The binder covers a patch of a plant (Pentapetalae) dynein light chain formed by two helices, the adjoining loops and a small part of a strand. The surface mixes aromatic and aliphatic side chains with a few charged ones.

Target sequence: MLTVRILAADMPGFMQAHAFRCARTTLDSLEKFSSKHMAFNLKKEFDKGYGPAWHCIVGSSFGSFVTHSTGCFLYFSMDKLYILLFKTKVRSNAPH

Starting nanobody (VHH): EVQLVESGGGLVQAGGSLRLSCVASGITISNHEMAWYRQPPGNERDWVATIFDDESVYADSVKGRFTVSRDNAKNTLYLQMNSLEPEDTATYYCWDRLNDIWGQGTLVTVSS

Predicted starting complex, target first:
Amino acid sequence: MLTVRILAADMPGFMQAHAFRCARTTLDSLEKFSSKHMAFNLKKEFDKGYGPAWHCIVGSSFGSFVTHSTGCFLYFSMDKLYILLFKTKVRSNAPH
Amino acid sequence: EVQLVESGGGLVQAGGSLRLSCVASGITISNHEMAWYRQPPGNERDWVATIFDDESVYADSVKGRFTVSRDNAKNTLYLQMNSLEPEDTATYYCWDRLNDIWGQGTLVTVSS
């Protein structure tokens, strides 16, 4: 049984719940766990659901310091996995 | 049968406003996570806004210009679009995330 622990958050509650479901579904669907696959699924799901550019880091031990869009930051753990999920603005050379 | 039907699209000059409606039938959407997406000509479908309960979130490109809301009595989701720009030209779709149901879309064309 995997318990989610919120370590830091700047994110609406329904978006946090979405991230937890995506992470749990990914763990349940894999024969072999892959932190890269977890990070990919979370990033892809959040880009689709809330627009780019989301970033996701998954691991058992890492340091991080990031700048993120307001309301778009979540750092949580599931068992021994630590998951950092955040959004930054997309820059473009195209006219606005 | 269960349907989402968008309406309110049309041709509008830049700087103008439109309000889109998405009427649900066969289901009640009052407690559902609902979203608006748009598909510009020749491009992929892009997220615009999401509403759940009293909370809403917006794509950066529409923040401050668009407002998502719903009227539970009319079982209808709205998108108020102000200060429209040519880049907002797209077919707009509503989506019920809980049931994974999409509307057929309504075309918005913003002319310069």
């Amino acid at each position: 049984m995997l318990t989610v622990r919120i370590l830091a958050a700047d994110m609406p509650g329904f978006m946090q719940a979405h991230a937890f479901r995506c992470a749990r579904t990914t763990l349940d669907s894999l024969e072999k766990f892959s932190s890269k696959h977890m990070a990919f699924n979370l990033k892809k799901e959040f880009d689709k659901g809330y627009g780019p550019a989301w970033h996701c880091i998954v691991g058992s031990s890492f340091g991080s310091f990031v700048t993120h869009s307001t309301g778009c930051f979540l750092y949580f753990s599931m068992d021994k996995l630590y998951i950092l999920l955040f959004k930054t603005k997309v820059r473009s050379n195209a006219p606005h | 049968e269960v349907q989402l039907v968008e309406s309110g699209g049309g041709l509008v000059q830049a700087g103008g406003s439109l309000r889109l409606s998405c009427v649900a039938s066969g289901i009640t959407i009052s407690n559902h996570e609902m979203a608006w997406y748009r598909q510009p000509p020749g491009n992929e479908r892009d997220w615009v806004a999401t509403i759940f309960d009293d909370e809403s979130v917006y794509a950066d490109s529409v923040k401050g210009r668009f407002t998502v809301s719903r009227d539970n009595a009319k079982n209808t989701l709205y998108l108020q679009m102000n200060s429209l720009e040519p880049e907002d030209t797209a077919t707009y779709y509503c989506w019920d995330r809980l049931n994974d149901i999409w509307g057929q879309g309504t075309l918005v064309t913003v002319s310069s």

Numbering runs sequentially along each chain and follows no antibody scheme. Every structure and every effect on binding described here comes from computation, not experiment. Mutations are always in the binder, and each variant is compared with its parent, the best design up to that point.

## Variant 1: E33T, F52H

E33 lies in CDR1 and F52 in CDR2. Their contacts are unknown because the starting design cannot be placed reliably on the target. The pair is predicted to improve binding and becomes the parent. H52 rests against target F14, a plausible ring-to-ring contact, while T33 touches nothing consistently. Either mutation could be responsible.

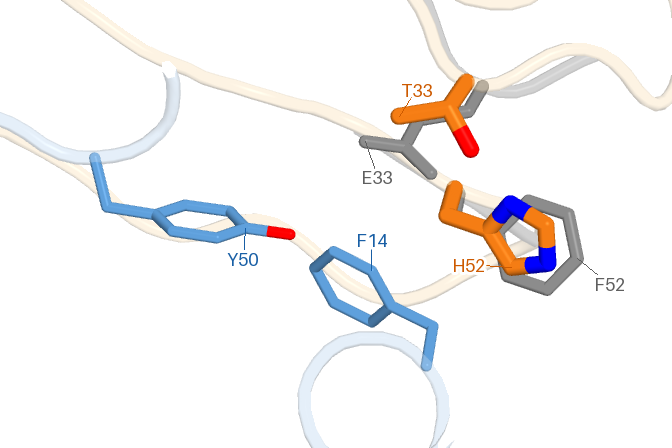
E33T and F52H near target F14 and Y50, with old side chains gray, new ones orange and target residues blue. In every panel, a dashed line is a polar contact in that particular model; the discussion ignores those that don't recur across predictions.

## Variant 2: S30I, L98E

Neither S30 in CDR1 nor L98 in CDR3 has a lasting target contact. The modelled interface improves, and both mutations are kept. The new residues also stay clear of the target, and binder T50 loses its contact with target F14, so the contacts do not explain the gain.

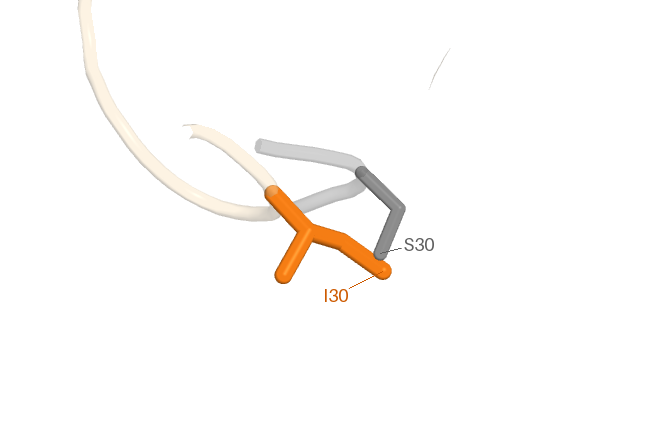
S30I, with no target residue close enough to draw.

## Variant 3: T33E, H52F

These mutations restore two starting residues, replacing the non-contacting T33 and the histidine beside target F14. They are predicted to destabilize the complex severely. The binder again lacks a reliable placement, suggesting that it depends on at least one mutation from variant 1.

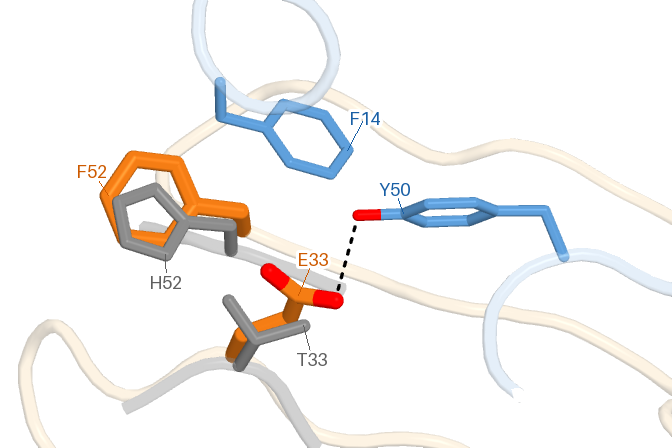
T33E and H52F near target F14 and Y50.

## Variant 4: H52T, V57L, R97K

In CDR2, H52 touches target F14 and V57 touches target M15. R97 in CDR3 lies against target H18 and hydrogen-bonds to H18 and Y50, close to the like-charged R21. The combination is predicted to be very harmful. No dependable binding mode remains, and the three effects cannot be separated.

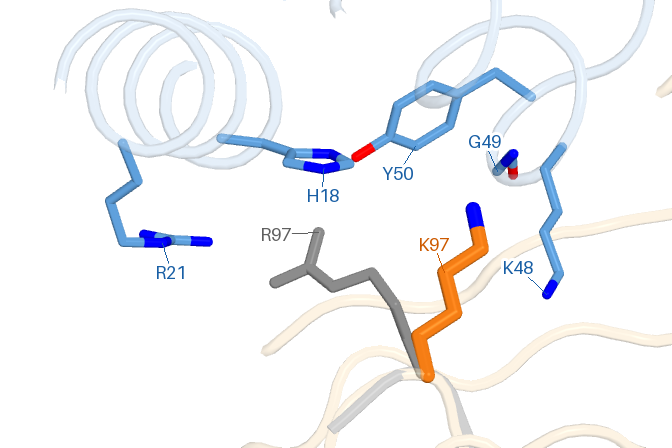
R97K laid onto the parent's pose, with target H18, R21, K48, G49 and Y50.

## Variant 5: E55A, R97Y

E55 in CDR2 touches target F14, and R97 hydrogen-bonds to target H18 and Y50. The modelled interface deteriorates. A55 still reaches F14, while Y97 lies against H18 and bonds to H18 and E45. Losing the Y50 bond or the positive charge may matter, as may the smaller side chain at 55.

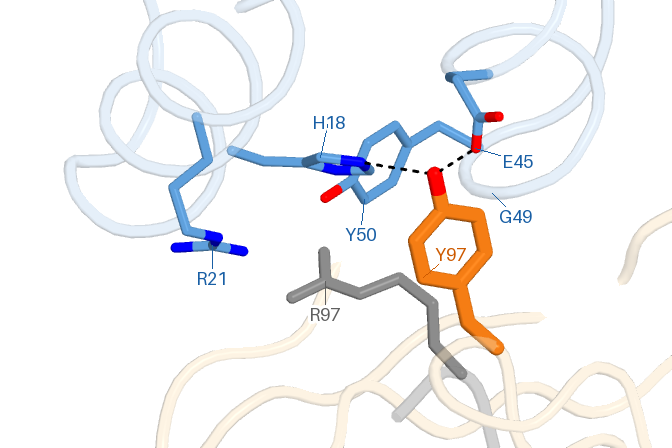
R97Y among target H18, R21, E45, G49 and Y50.

## Variant 6: R97K, D100P

Both mutations fall in CDR3, where R97 engages target H18 and Y50 and D100 forms a salt bridge with target K48. Together they are predicted to impair binding. K97 only grazes H18, and P100 has no regular partner. Binder W95 loses target G49, although binder T50 regains F14. Proline cannot pair with a lysine and may also reshape the loop.

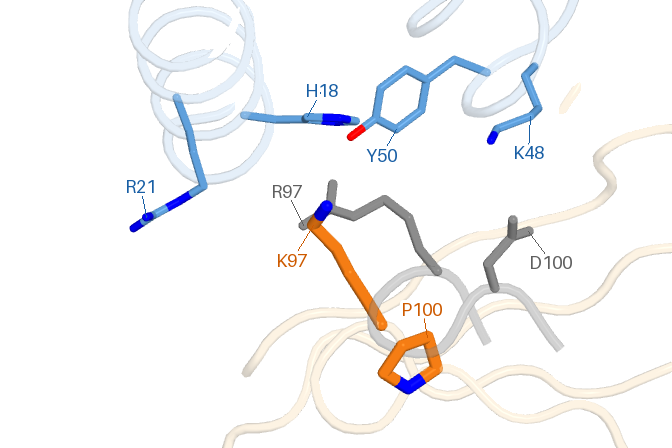
R97K and D100P with target H18, R21, K48 and Y50.

## Variant 7: W95N, R97Y

W95 in CDR3 covers target K48 and G49, while R97 bonds to target H18 and Y50. This variant is predicted to destabilize the complex. N95 makes no lasting contact. Y97 touches H18, K48 and G49 and hydrogen-bonds to E45, but probably cannot make up for the lost arginine and broad tryptophan ring.

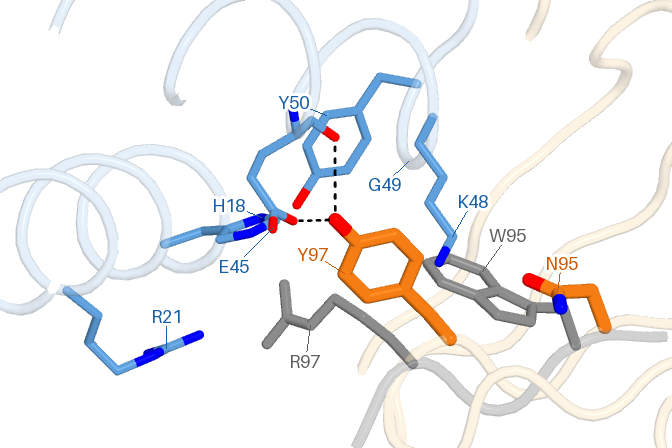
W95N and R97Y with target H18, E45, K48, G49 and Y50.

## Variant 8: H52R, D100Y

H52 sits against target F14, and D100 pairs with target K48. Replacing both is predicted to be strongly harmful, leaving the binder's position uncertain. Tyrosine cannot form the salt bridge, which is one plausible cause, but arginine at 52 may contribute.

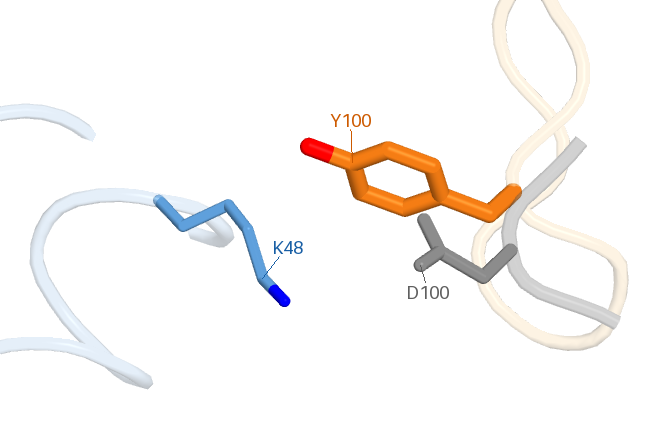
D100Y beside target K48.

## Variant 9: T33Y, H52L, Y58S

Of the three original residues, only H52 has a consistent partner, target F14. T33 and the CDR2 residue Y58 have none. The modelled interface deteriorates sharply. With no trustworthy placement to inspect, the cause is unclear.

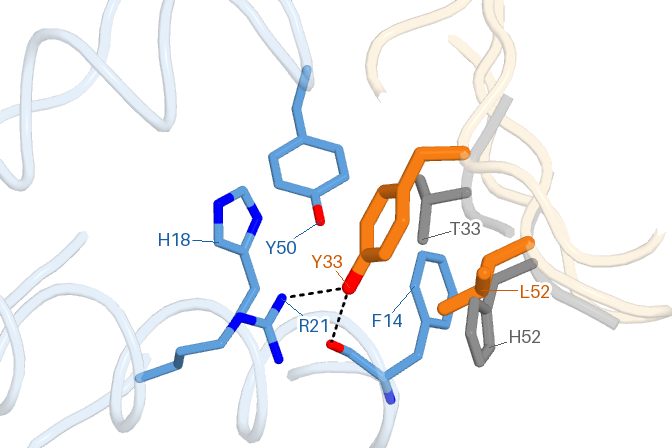
T33Y and H52L near target F14, H18, R21 and Y50.

## Variant 10: T33Y, H52L

The same substitutions replace the non-contacting T33 and target F14's partner H52, now with Y58 intact. They are predicted to impair binding greatly, again without a defined binding mode. The loss therefore does not require Y58S. Tyrosine may be too bulky at 33, or leucine may suit F14 less well than histidine does.

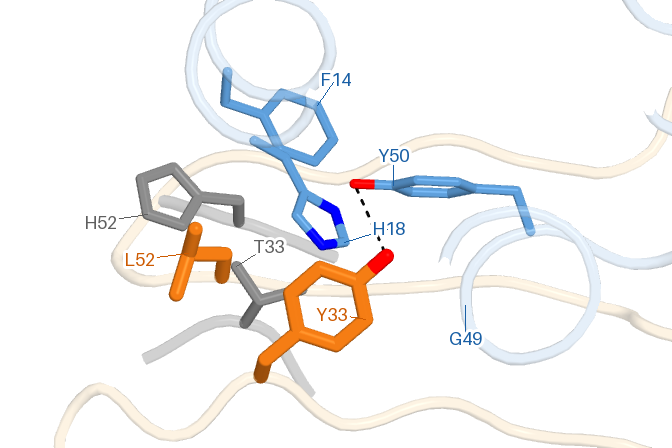
T33Y and H52L near target F14, H18, G49 and Y50.

## Variant 11: V57F, D100R

V57 contacts target M15, and D100 supplies the salt bridge to target K48. The pair is predicted to destabilize the complex markedly. F57 meets target C72 instead of M15, and R100 just brushes target E45. Putting a positive charge in place of K48's acidic partner is a likely cost, and the larger ring at 57 may add to it.

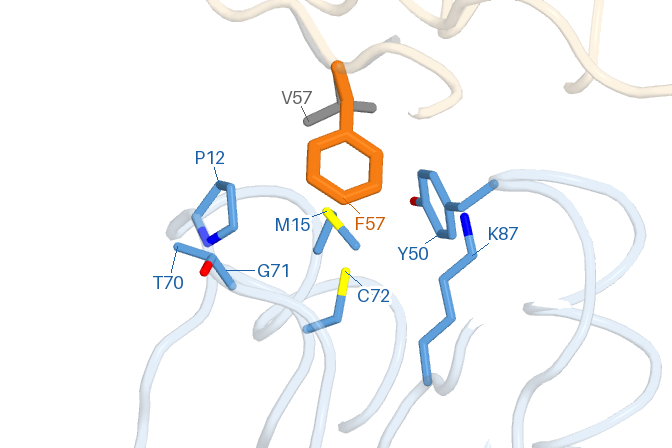
V57F among target P12, M15, Y50, C72 and K87.

## Variant 12: T33L, R97K

T33 has no regular contact, while R97 bonds to target H18 and Y50 near R21. These mutations are predicted to be helpful, and the variant becomes the parent. L33 reaches target Y50, and K97 lies against H18 and forms a salt bridge with target E45. Binder V57 now touches target F14 and Y50.

Both the hydrophobic contact and the charge pair could contribute. R97K also appears in the poorer variants 4 and 6, so its companion mutations evidently matter.

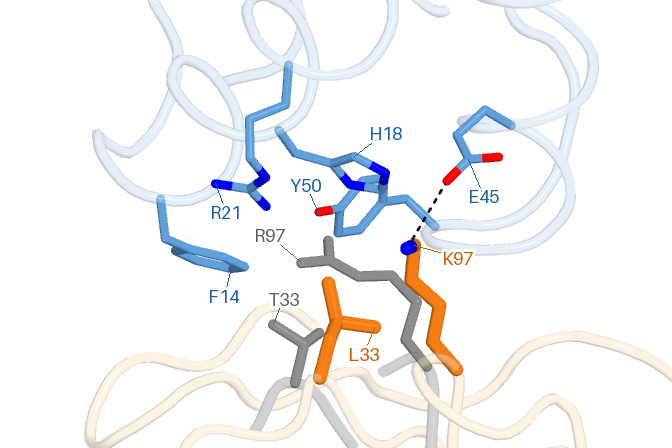
T33L and R97K with target F14, H18, R21, E45 and Y50.

## Variant 13: V57P, D100A

V57 rests against target F14 and Y50, and D100 still pairs with target K48. The modelled interface deteriorates badly, and the binder has no settled position. Alanine removes the charge pair and proline may distort CDR2, but neither is tested alone.

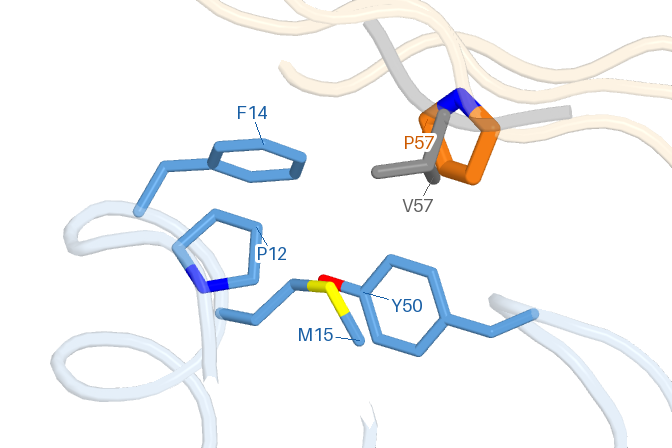
V57P near target P12, F14, M15 and Y50.

## Variant 14: E55F, V57I, K97R

E55 touches target F14, V57 touches F14 and Y50, and K97 contacts target H18 and E45. The set is predicted to stabilize the complex and is carried forward. F55 spreads across target P12, F14 and M15, whereas I57 only skims Y50, C72 and K87. R97 keeps both of the lysine's contacts and adds a hydrogen bond to H18.

Binder L33 gains target G49, while binder W47 loses a hydrogen bond to that residue's backbone. An aromatic ring probably suits the nonpolar patch better than glutamate, though the credit cannot be divided.

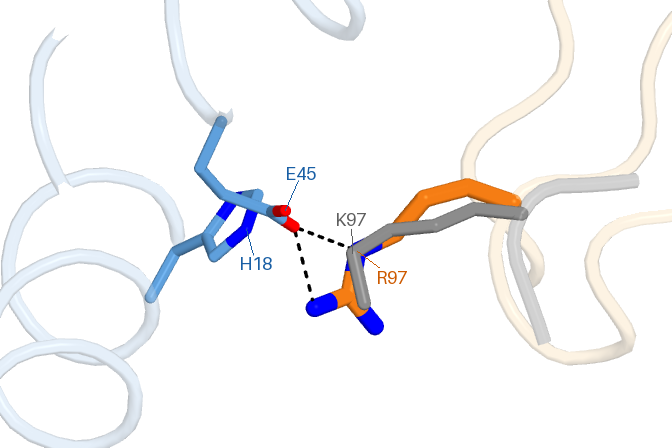
K97R with target H18 and E45.

## Variant 15: W95Y, R97T

W95 covers target K48 and G49, and R97 links target H18 and E45. Changing both is predicted to be harmful. Y95 retains only K48, T97 makes marginal contact with K48 and G49, and binder D100 loses its salt bridge. Threonine is short and uncharged, which probably explains the loss of H18 and E45.

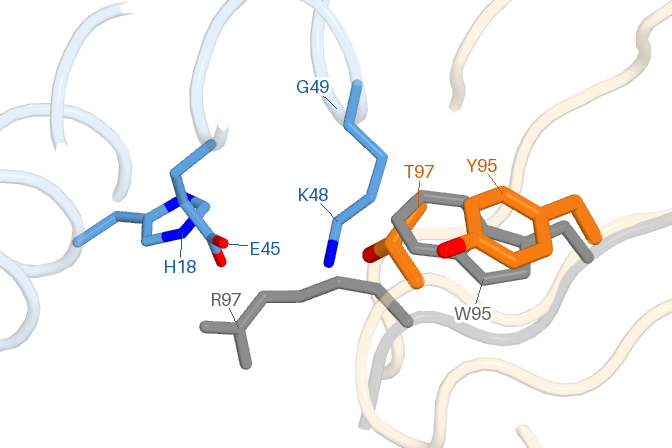
W95Y and R97T with target H18, E45, K48 and G49.

## Variant 16: T50Y, I57L

Binder T50 in CDR2 hydrogen-bonds to the backbone of target G49 and touches target Y50. I57 lightly contacts target Y50, C72 and K87. The mutations are predicted to impair binding severely, and no reliable placement emerges. Tyrosine may not fit where threonine approaches the backbone so closely, although leucine at 57 also occurs in the much poorer variant 4.

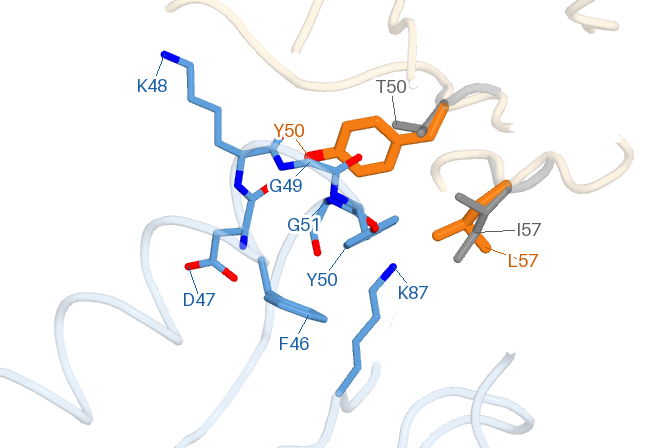
T50Y and I57L laid onto the parent's pose, with target K48, G49, Y50, G51 and K87.

## Variant 17: I30R, H52K

I30 has no lasting contact, and H52 lies against target F14. The pair is predicted to be harmless but brings no clear gain, so the parent stays. R30 remains off the target, and K52 keeps the F14 contact, perhaps through its long hydrocarbon stem. A ring at 52 thus appears dispensable in this setting.

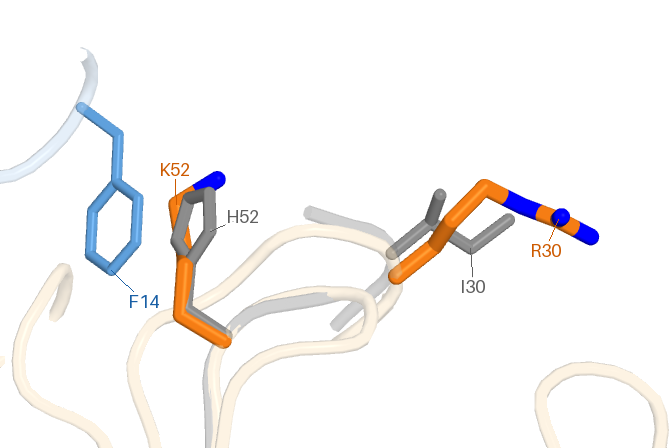
I30R and H52K, with target F14.

## The resulting design

Variant 14 is the best design overall, carrying S30I, E33L, F52H, E55F, V57I and L98E. It has a confidently modelled interface and is predicted to bind far better than the start.

Final sequence: EVQLVESGGGLVQAGGSLRLSCVASGITIINHLMAWYRQPPGNERDWVATIHDDFSIYADSVKGRFTVSRDNAKNTLYLQMNSLEPEDTATYYCWDRENDIWGQGTLVTVSS

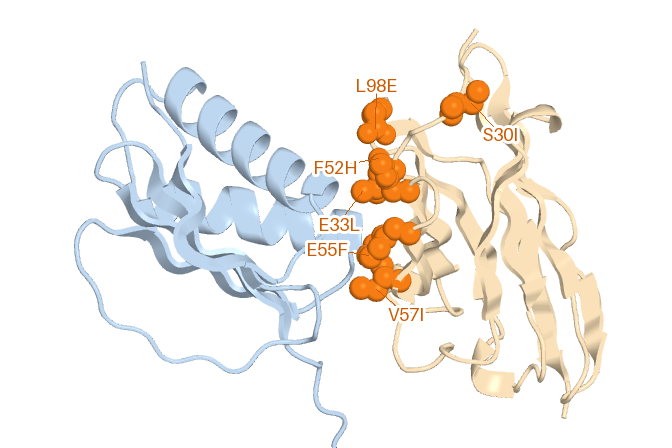
The final complex, with the target pale blue, the binder pale orange and side chains that differ from the start as orange spheres.

## What the predictions favor

At the target's nonpolar P12, F14 and M15 patch, the predictions favor phenylalanine at binder position 55, with histidine or lysine at 52. Across target K48 to P52, they favor leucine at 33, a small hydrogen-bonding threonine at 50 and tryptophan at 95. Two framework residues, never varied, complete this area: binder W47 covers target Y50, G51 and P52, and binder Y37 bonds to the K48 backbone.

Two charge pairs accompany this packing. A long basic residue at binder 97 reaches target H18 and E45, and aspartate at 100 meets target K48. Every variant that replaces D100 or W95, or makes 97 neutral, fares worse.

Other substitutions to avoid are tyrosine at 33 or 50, glutamate at 33, phenylalanine, leucine, threonine or arginine at 52, and leucine, phenylalanine or proline in place of valine or isoleucine at 57. Each is tested only alongside other mutations, so these are cautions about combinations and do not establish the effect of any single residue.